# Tuning a helical minibinder against FliW

The target is the flagellar assembly factor FliW from Rickettsiales, or possibly one domain of it. Its binding site is a largely hydrophobic stretch of strands and loops with polar and charged residues around the edge.

Target sequence: MFPKGLIGFSDSKNFCFSRSTKNNYKHFKLLQSLDNEQLCFLTLPILLKNKFIKDEDLNNAIKNLELSKSNIAIVLLCSTKEIDGKLKLVVNSRAPVFIDIVTQSAFQYVLHNSNYSLTHLL

Starting 64-residue binder: MTEEEEYEEIVEFLKEYVEILRRRGYADHAEDIVEQILDVMVDMGISKEIKEAVLEELKKYINN

Predicted starting complex, target first:
């Protein structure tokens, strides 16, 4: 559950991941709104050590959200962006989603470093 | 996890995402987006053989 919703979708607070994949740091996951059946996001799970966001910035976000590193999952929201007439897969590296796996609560957090892109090309 | 199990999971996942793309009006982009997703998965460690097998299957699914 997203108590504050997602940026741009503040009315959508109840989401679930599609079942089917396990232990899949190399797989994508689908995040489906329970409040709006047409609202579904492709997501990319990441570890603290990853190629998109410095672990320092993720650790600071976890601290600011008052979450525990031992009970957290982190995903980046994916989307598509038209570049030169072609649709390209991108990720939001600026505002990752942090999931407290104990409480099943999720929070989208805008990182303070503005150099992270909302549309980082994959 | 065996390569066959990995293949089957990726195929089922991508079929679900293709249906989402169709609902959003991106049916004519589905094959290209699927290949981009598979390229990211290769970068994360799936084999190129699995990518090629999955891509072949998804092309059949998309074009039928």
């Amino acid at each position: 559950m997203f108590p504050k919703g997602l940026i741009g979708f503040s009315d959508s607070k109840n989401f679930c991941f599609s079942r089917s994949t396990k232990n899949n740091y190399k797989h994508f996951k689908l995040l489906q709104s329970l409040d709006n059946e047409q609202l579904c996001f492709l997501t990319l799970p990441i570890l603290l050590k990853n190629k998109f966001i410095k672990d320092e910035d993720l650790n600071n976000a976890i601290k600011n959200l008052e979450l525990s590193k031992s009970n957290i999952a982190i995903v980046l929201l994916c989307s598509t962006k038209e570049i030169d007439g072609k649709l390209k897969l991108v990720v939001n590296s600026r505002a990752p989603v942090f999931i407290d796996i104990v409480t099943q609560s999720a929070f989208q957090y805008v990182l303070h470093n503005s150099n992270y892109s909302l549309t980082h090309l994959l | 996890m065996t390569e066959e199990e990995e293949y089957e999971e990726i195929v089922e996942f991508l079929k679900e995402y293709v249906e989402i793309l169709r609902r959003r009006g991106y049916a004519d982009h589905a094959e290209d987006i699927v290949e981009q997703i598979l390229d990211v998965m290769v970068d994360m460690g799936i084999s190129k053989e699995i990518k090629e097998a999955v891509l072949e299957e998804l092309k059949k699914y998309i074009n039928n």

All structures and binding changes here are computational predictions, not experimental observations.

The binder's first helix lies along target His27, Phe28, Leu30, Cys40 and Leu42, while its second runs from target Leu87 and Leu89 past Phe28 to Lys26. Each trial makes several swaps in the parent sequence, meaning the best design so far, and is compared with it.

## The Leu30 patch and the Lys26 edge of the target

Trial 1 swaps binder Glu16 to Leu, Ile20 to Lys and His29 to Gln, and predicted affinity falls. Glu16 and Ile20 both rest against target Leu30, whereas Leu16 only grazes it and Lys20 keeps just target Cys40. New hydrogen bonds to the target backbone, from Gln29 to Leu87 and from Arg24 to Gln38, apparently cannot make up for uncovering Leu30.

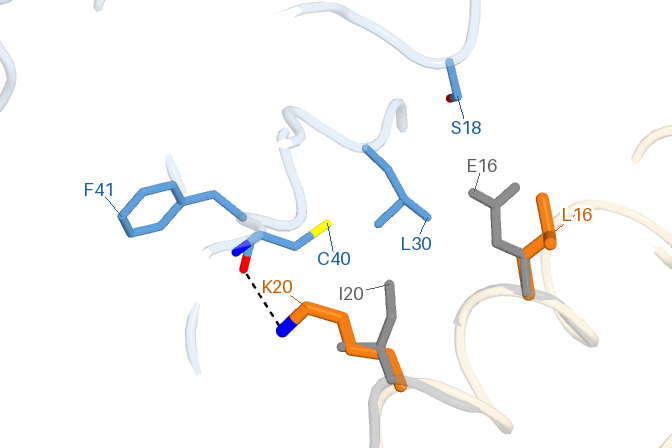
Binder Ile20 to Lys and Glu16 to Leu near target Leu30 and Cys40, with old side chains gray, new ones orange and target residues blue. Only one of the repeated predictions is pictured each time, with dashes for its possible hydrogen bonds; the text goes by what most predictions agree on, which may be fewer bonds.

Trial 2 changes Glu6 to Gln, Phe13 to Leu and Met44 to Ala, leaving predicted affinity about the same. Leu13 keeps the ring's contacts with target Phe28, Lys29 and Leu30 but misses Leu42, and Ala44 is too short for target Lys26 and Leu44. Neither large side chain seems essential, though a new contact between binder Met1 and target Thr21 may compensate. The parent sequence stays.

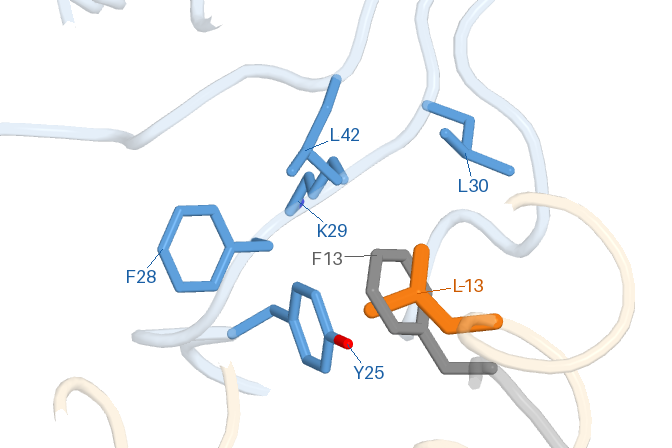
Binder Phe13 to Leu beside target Phe28, Lys29, Leu30 and Leu42.

In trial 3, Glu16 to Tyr, His29 to Met and Asp32 to Val are expected to reduce affinity sharply. Tyr16 still meets target Leu30, Met29 still meets target Leu87, and position 32 remains marginal. Elsewhere, binder Tyr26 and Gln36 lose their packing against target Leu87 and Leu89, respectively, but the contacts do not fully explain so large a drop.

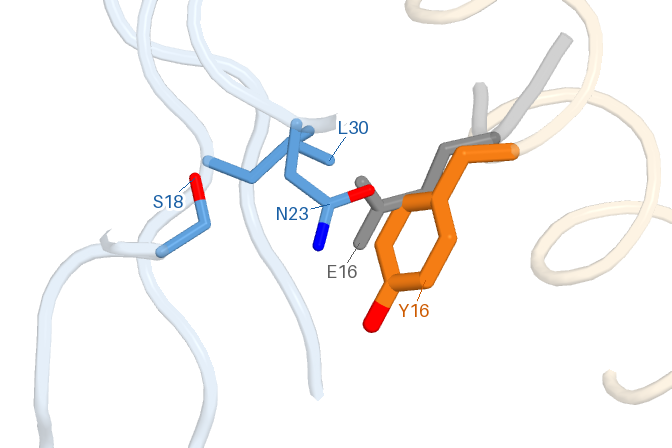
Binder Glu16 to Tyr with target Ser18, Asn23 and Leu30.

Trial 4 combines Val40 to Ile, Met44 to Asn and Leu58 to Met, and the variant is predicted to bind more weakly. Ile40 touches target Phe28 and Leu122 just as valine does, while the shorter, polar Asn44 keeps target Lys26 but loses target Leu44. Position 58, on the third helix, lies outside the interface, so any effect there is probably indirect.

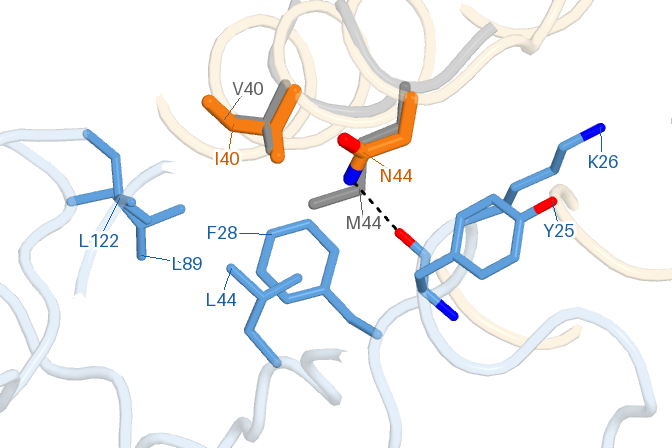
Binder Val40 to Ile and Met44 to Asn among target Lys26, Phe28, Leu44 and Leu122.

Trial 5, with Ile10 to His, Phe13 to Trp and Met44 to Leu, is predicted to weaken binding. His10 takes over the contact with target His27, but Trp13 gives up target Lys29, and binder Leu44 reaches only target Lys26. The bulky indole may fit this patch poorly, although the swaps cannot be separated.

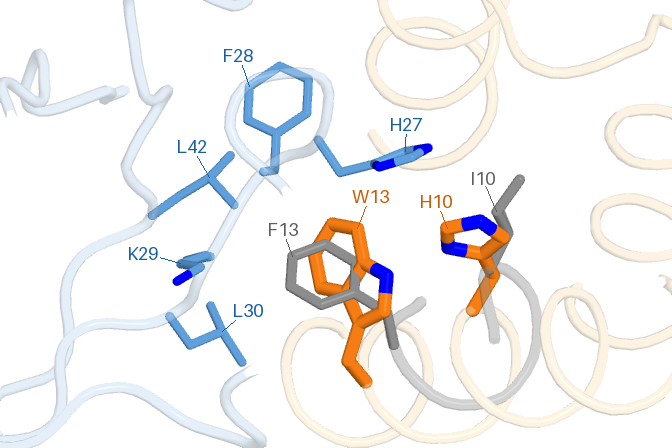
Binder Phe13 to Trp and Ile10 to His against target His27, Phe28, Leu30 and Leu42.

## Around target Leu87 and Leu42

Trial 6 swaps Glu9 to Ile, Glu16 to Arg, His29 to Trp and Ile33 to Leu, and predicted affinity rises. On the second helix, Trp29 offers target Leu87 a broader ring, and Leu33 adds target Thr80 while keeping Leu87. On the first, Arg16 stays on target Leu30, and Ile9, like the glutamate before it, only brushes the target. Better nonpolar coverage around Leu87 is a plausible reason, as is the loss of negative charge. All four swaps enter the parent sequence.

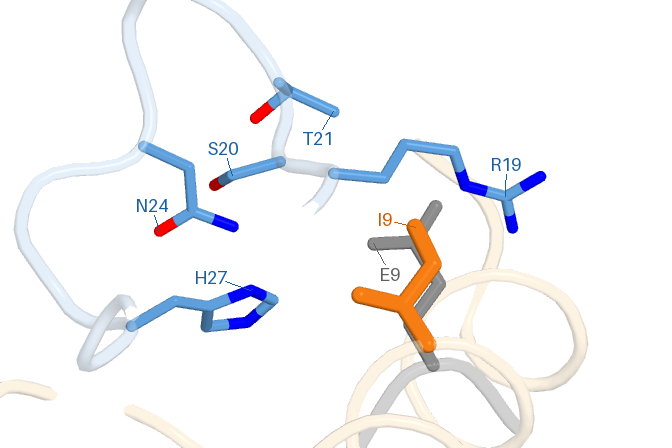
Binder Glu9 to Ile near target Arg19, Ser20, Thr21 and His27.

With Phe13 to Tyr and Arg23 to Lys, trial 7 is expected to reduce affinity. Tyr13 gains a hydrogen bond to the backbone of target Phe28 but loses target Lys29 and Leu42, and Lys23 drops arginine's faint contact with target Glu37 and Gln38. Accommodating a hydroxyl may cost more in packing than the bond returns.

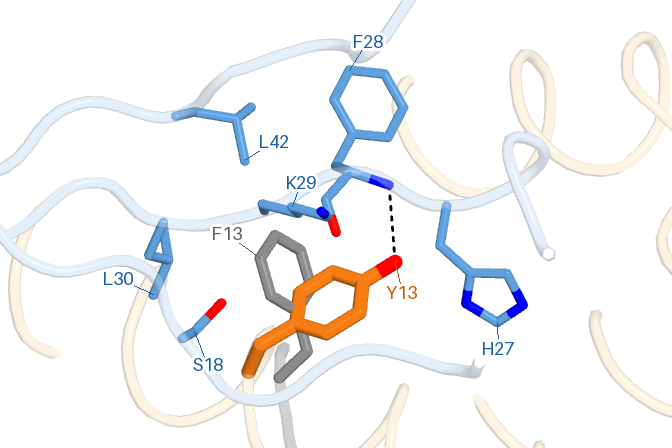
Binder Phe13 to Tyr with target Phe28, Lys29, Leu30 and Leu42.

Trial 8 pairs Phe13 to Leu with Tyr17 to Leu, and predicted affinity falls. Both original rings reach target Leu42, and neither leucine does. Since Leu13 is tolerated in trial 2, suspicion falls on losing Tyr17, or on withdrawing both residues from Leu42 at once.

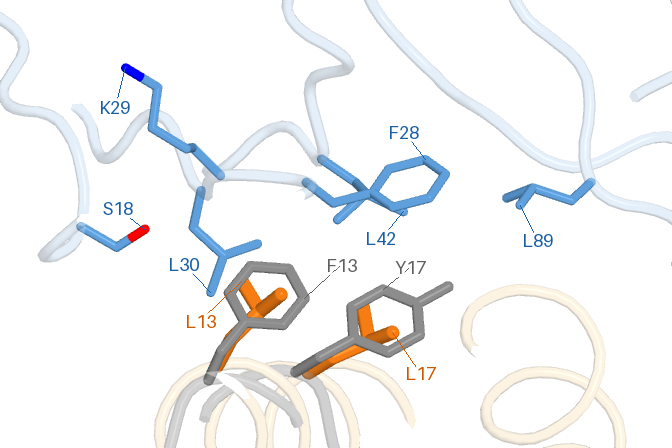
Binder Phe13 to Leu and Tyr17 to Leu over target Phe28, Leu30 and Leu42.

In trial 9, Trp29 to Met and Met44 to Tyr are predicted to weaken binding. Met29 still lies against target Leu87, though it has less surface to offer. Tyr44 trades target Lys26 and Leu44 for His27, and binder Ile46 also leaves Lys26. Either end of the second helix could be responsible.

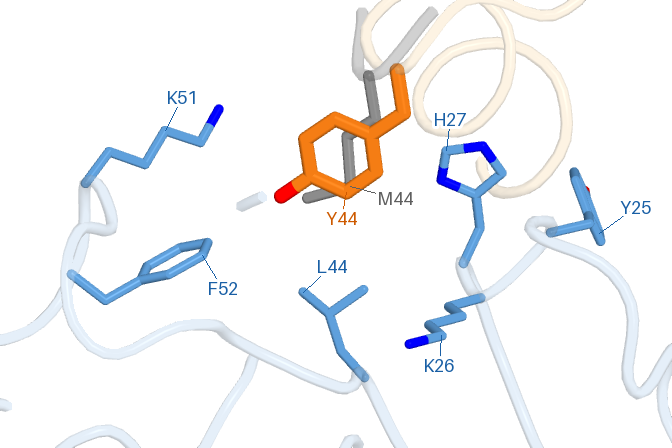
Binder Met44 to Tyr near target Lys26, His27 and Leu44.

Trial 10 changes Tyr26 to Lys and Ile37 to Val, and this design is predicted to bind more tightly. Binder Lys26 preserves the contact with target Leu87 and adds a hydrogen bond to target Thr80, which suits a long aliphatic chain with a polar tip. The smaller Val37 keeps target Phe28 but releases Leu42. The new bond may explain the gain, although contacts also rearrange around target Tyr25, Lys26 and His27. Both swaps are carried forward.

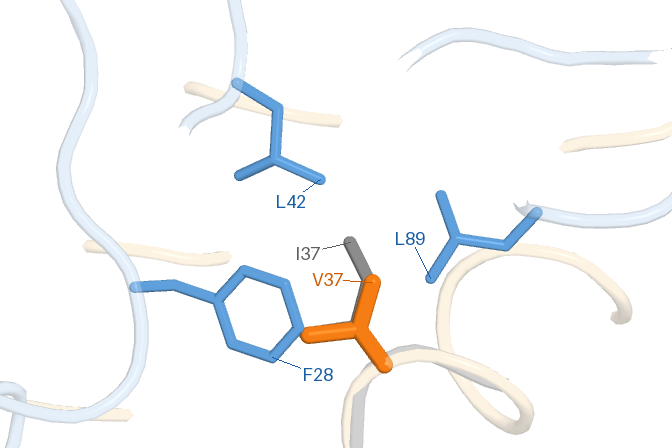
Binder Ile37 to Val beside target Phe28, Leu42 and Leu89.

## Target Phe28 and the polar rim

Trial 11 brings Phe13 to Met, Met41 to Gln and Met44 to Leu, which together are expected to enhance affinity. Met41 simply leans on target Phe28, whereas Gln41 also hydrogen bonds to its backbone and touches target His27. Met13 retains target Phe28 and Leu30 but not Lys29 or Leu42, and position 44 moves from target His27 to Lys26. The binder shifts as a whole, with its Glu6 now hydrogen bonding to His27 and its Ile10 resting there too. A closer fit to this loop is a likely explanation, and all three swaps join the parent sequence.

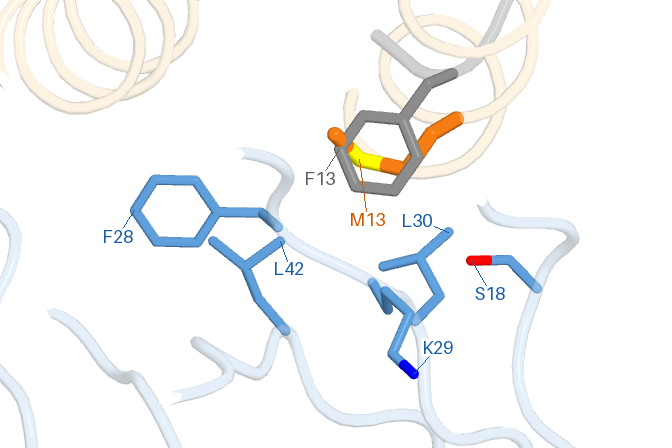
Binder Phe13 to Met with target Phe28, Lys29, Leu30 and Leu42.

Trial 12 swaps Glu8 to Leu, Ile10 to Val and Gln41 to Leu, and predicted affinity falls steeply. Leu41 still touches target His27 and Phe28, but its side chain cannot make the backbone hydrogen bond. Val10 scarcely reaches His27, and Leu8 loses a glancing contact with target Arg19. This supports the idea that the grip on the His27 and Phe28 loop matters.

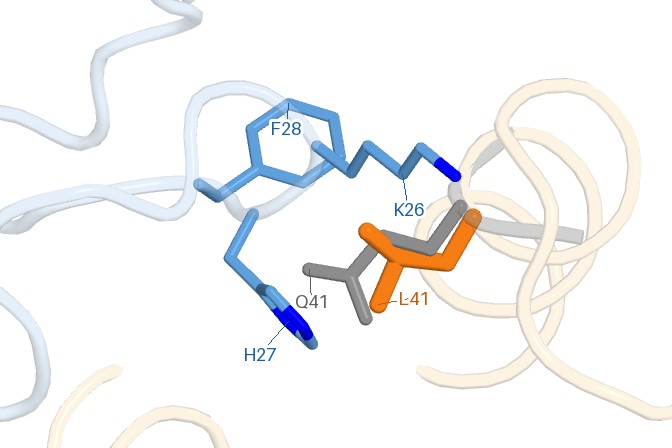
Binder Gln41 to Leu next to target Lys26, His27 and Phe28.

In trial 13, Ile9 to Leu, Leu33 to Ala and Val37 to Lys are predicted to weaken binding greatly. The variant cannot be placed reliably, so its contacts are unknown. In the parent sequence, Ile9 meets target Arg19 and Ser20, Leu33 covers target Thr80, Leu87 and Leu89, and Val37 sits against target Phe28 and Leu89. Alanine probably leaves a gap, while lysine would put a charge among hydrophobic residues.

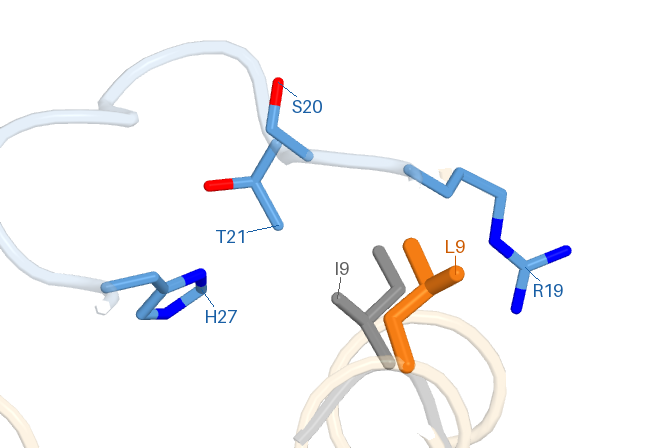
Binder Ile9 to Leu, overlaid on the parent sequence's pose, near target Arg19, Ser20, Thr21 and His27.

Trial 14 combines Tyr17 to Ser, Arg23 to Gln, Val37 to Leu and Gln41 to Ser, and is expected to reduce affinity substantially. Again, no dependable binding arrangement emerges. The serines would presumably sacrifice Tyr17's contact with target Leu42 and Gln41's bond to target Phe28. Arg23's hydrogen bond to target Gln38 and Val37's fit against target Phe28 and Leu89 are also at risk.

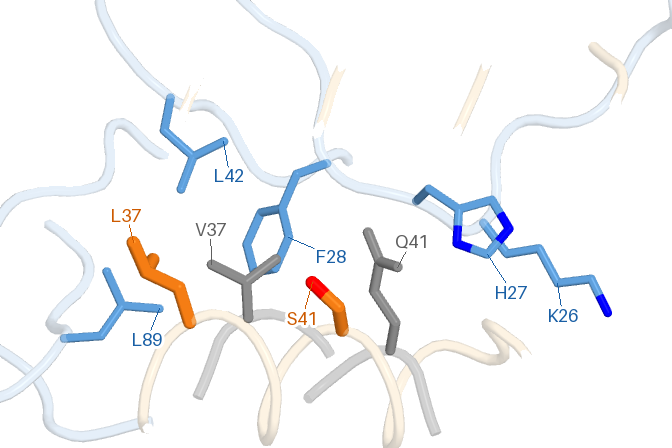
Binder Val37 to Leu and Gln41 to Ser with target His27, Phe28, Leu42 and Leu89.

Trial 15 changes Glu8 to Asp and Ala27 to Gly, and predicted affinity holds roughly steady. Asp8 loses only a light touch on target Arg19, and binder position 27 has no lasting target contact with either residue. Both positions appear peripheral, and the swaps are not kept.

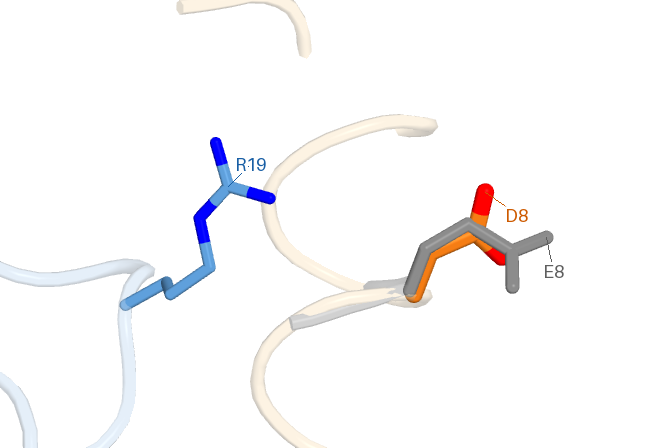
Binder Glu8 to Asp near target Arg19.

With Arg16 to Ile, Arg23 to Glu, Gln36 to Glu and Gln41 to Ser, the trial 16 design is predicted to bind much more weakly. Ile16 stays on target Leu30, but Glu23 loses the bond to target Gln38. Glu36 gains a salt bridge with target Lys88 and keeps the backbone bond to Leu89, yet loses the one to Leu87, as expected without an amide donor. Ser41 falls short of the target Phe28 backbone, binder Glu6 leaves target His27, and binder Glu12 loses its salt bridge with target Arg19. The new charge pair seems a poor exchange for this polar network.

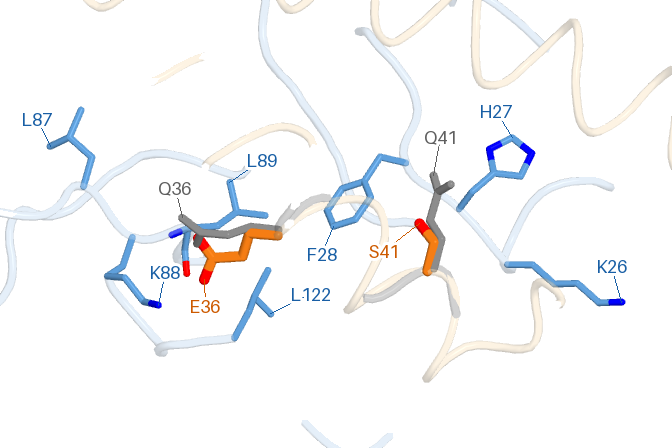
Binder Gln36 to Glu and Gln41 to Ser with target His27, Phe28, Leu87, Lys88 and Leu89.

## The whole interface

The best design overall comes from trial 11 and is predicted to bind far more tightly than the starting binder. Its new residues are Ile9, Met13, Arg16, Lys26, Trp29, Leu33, Val37, Gln41 and Leu44.

Final sequence: MTEEEEYEIIVEMLKRYVEILRRRGKADWAEDLVEQVLDVQVDLGISKEIKEAVLEELKKYINN

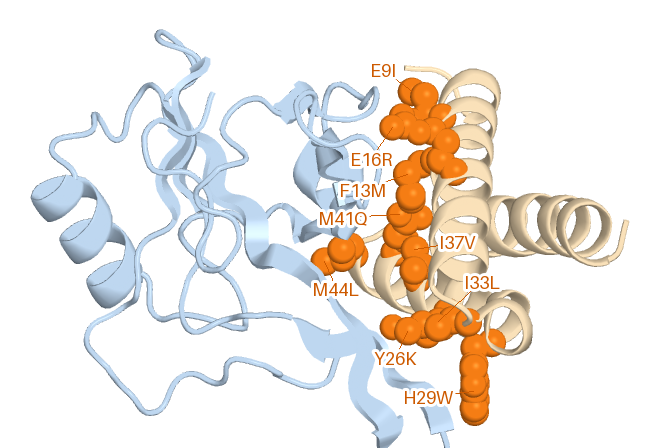
The final complex, with the target pale blue, the binder pale orange and side chains that differ from the start as orange spheres.

Because the swaps come in groups, preferences at single positions are inferences. The predictions favor a continuous nonpolar face, with binder Met13, Tyr17 and Ile20 covering target Phe28, Leu30 and Leu42, and binder Trp29, Leu33, Val37 and Val40 spanning target Leu87, Leu89 and Phe28. Position 13 accepts Met, Phe or, in some settings, Leu, while position 44 shows no simple preference.

Around that face, they favor polar side chains with the reach and chemistry for specific partners. Glutamines at binder positions 36 and 41 bond to the target backbone, while binder Lys26, Arg23, Arg24 and Glu6 meet target Thr80, Gln38, the Cys40 backbone and His27, respectively.

The predictions argue against Trp or Tyr at binder position 13, lysine at 20 or 37, smaller residues at 17 or 33, and replacing either glutamine. An added hydrogen bond or salt bridge is no guarantee of higher predicted affinity, so weigh it against the contacts it displaces.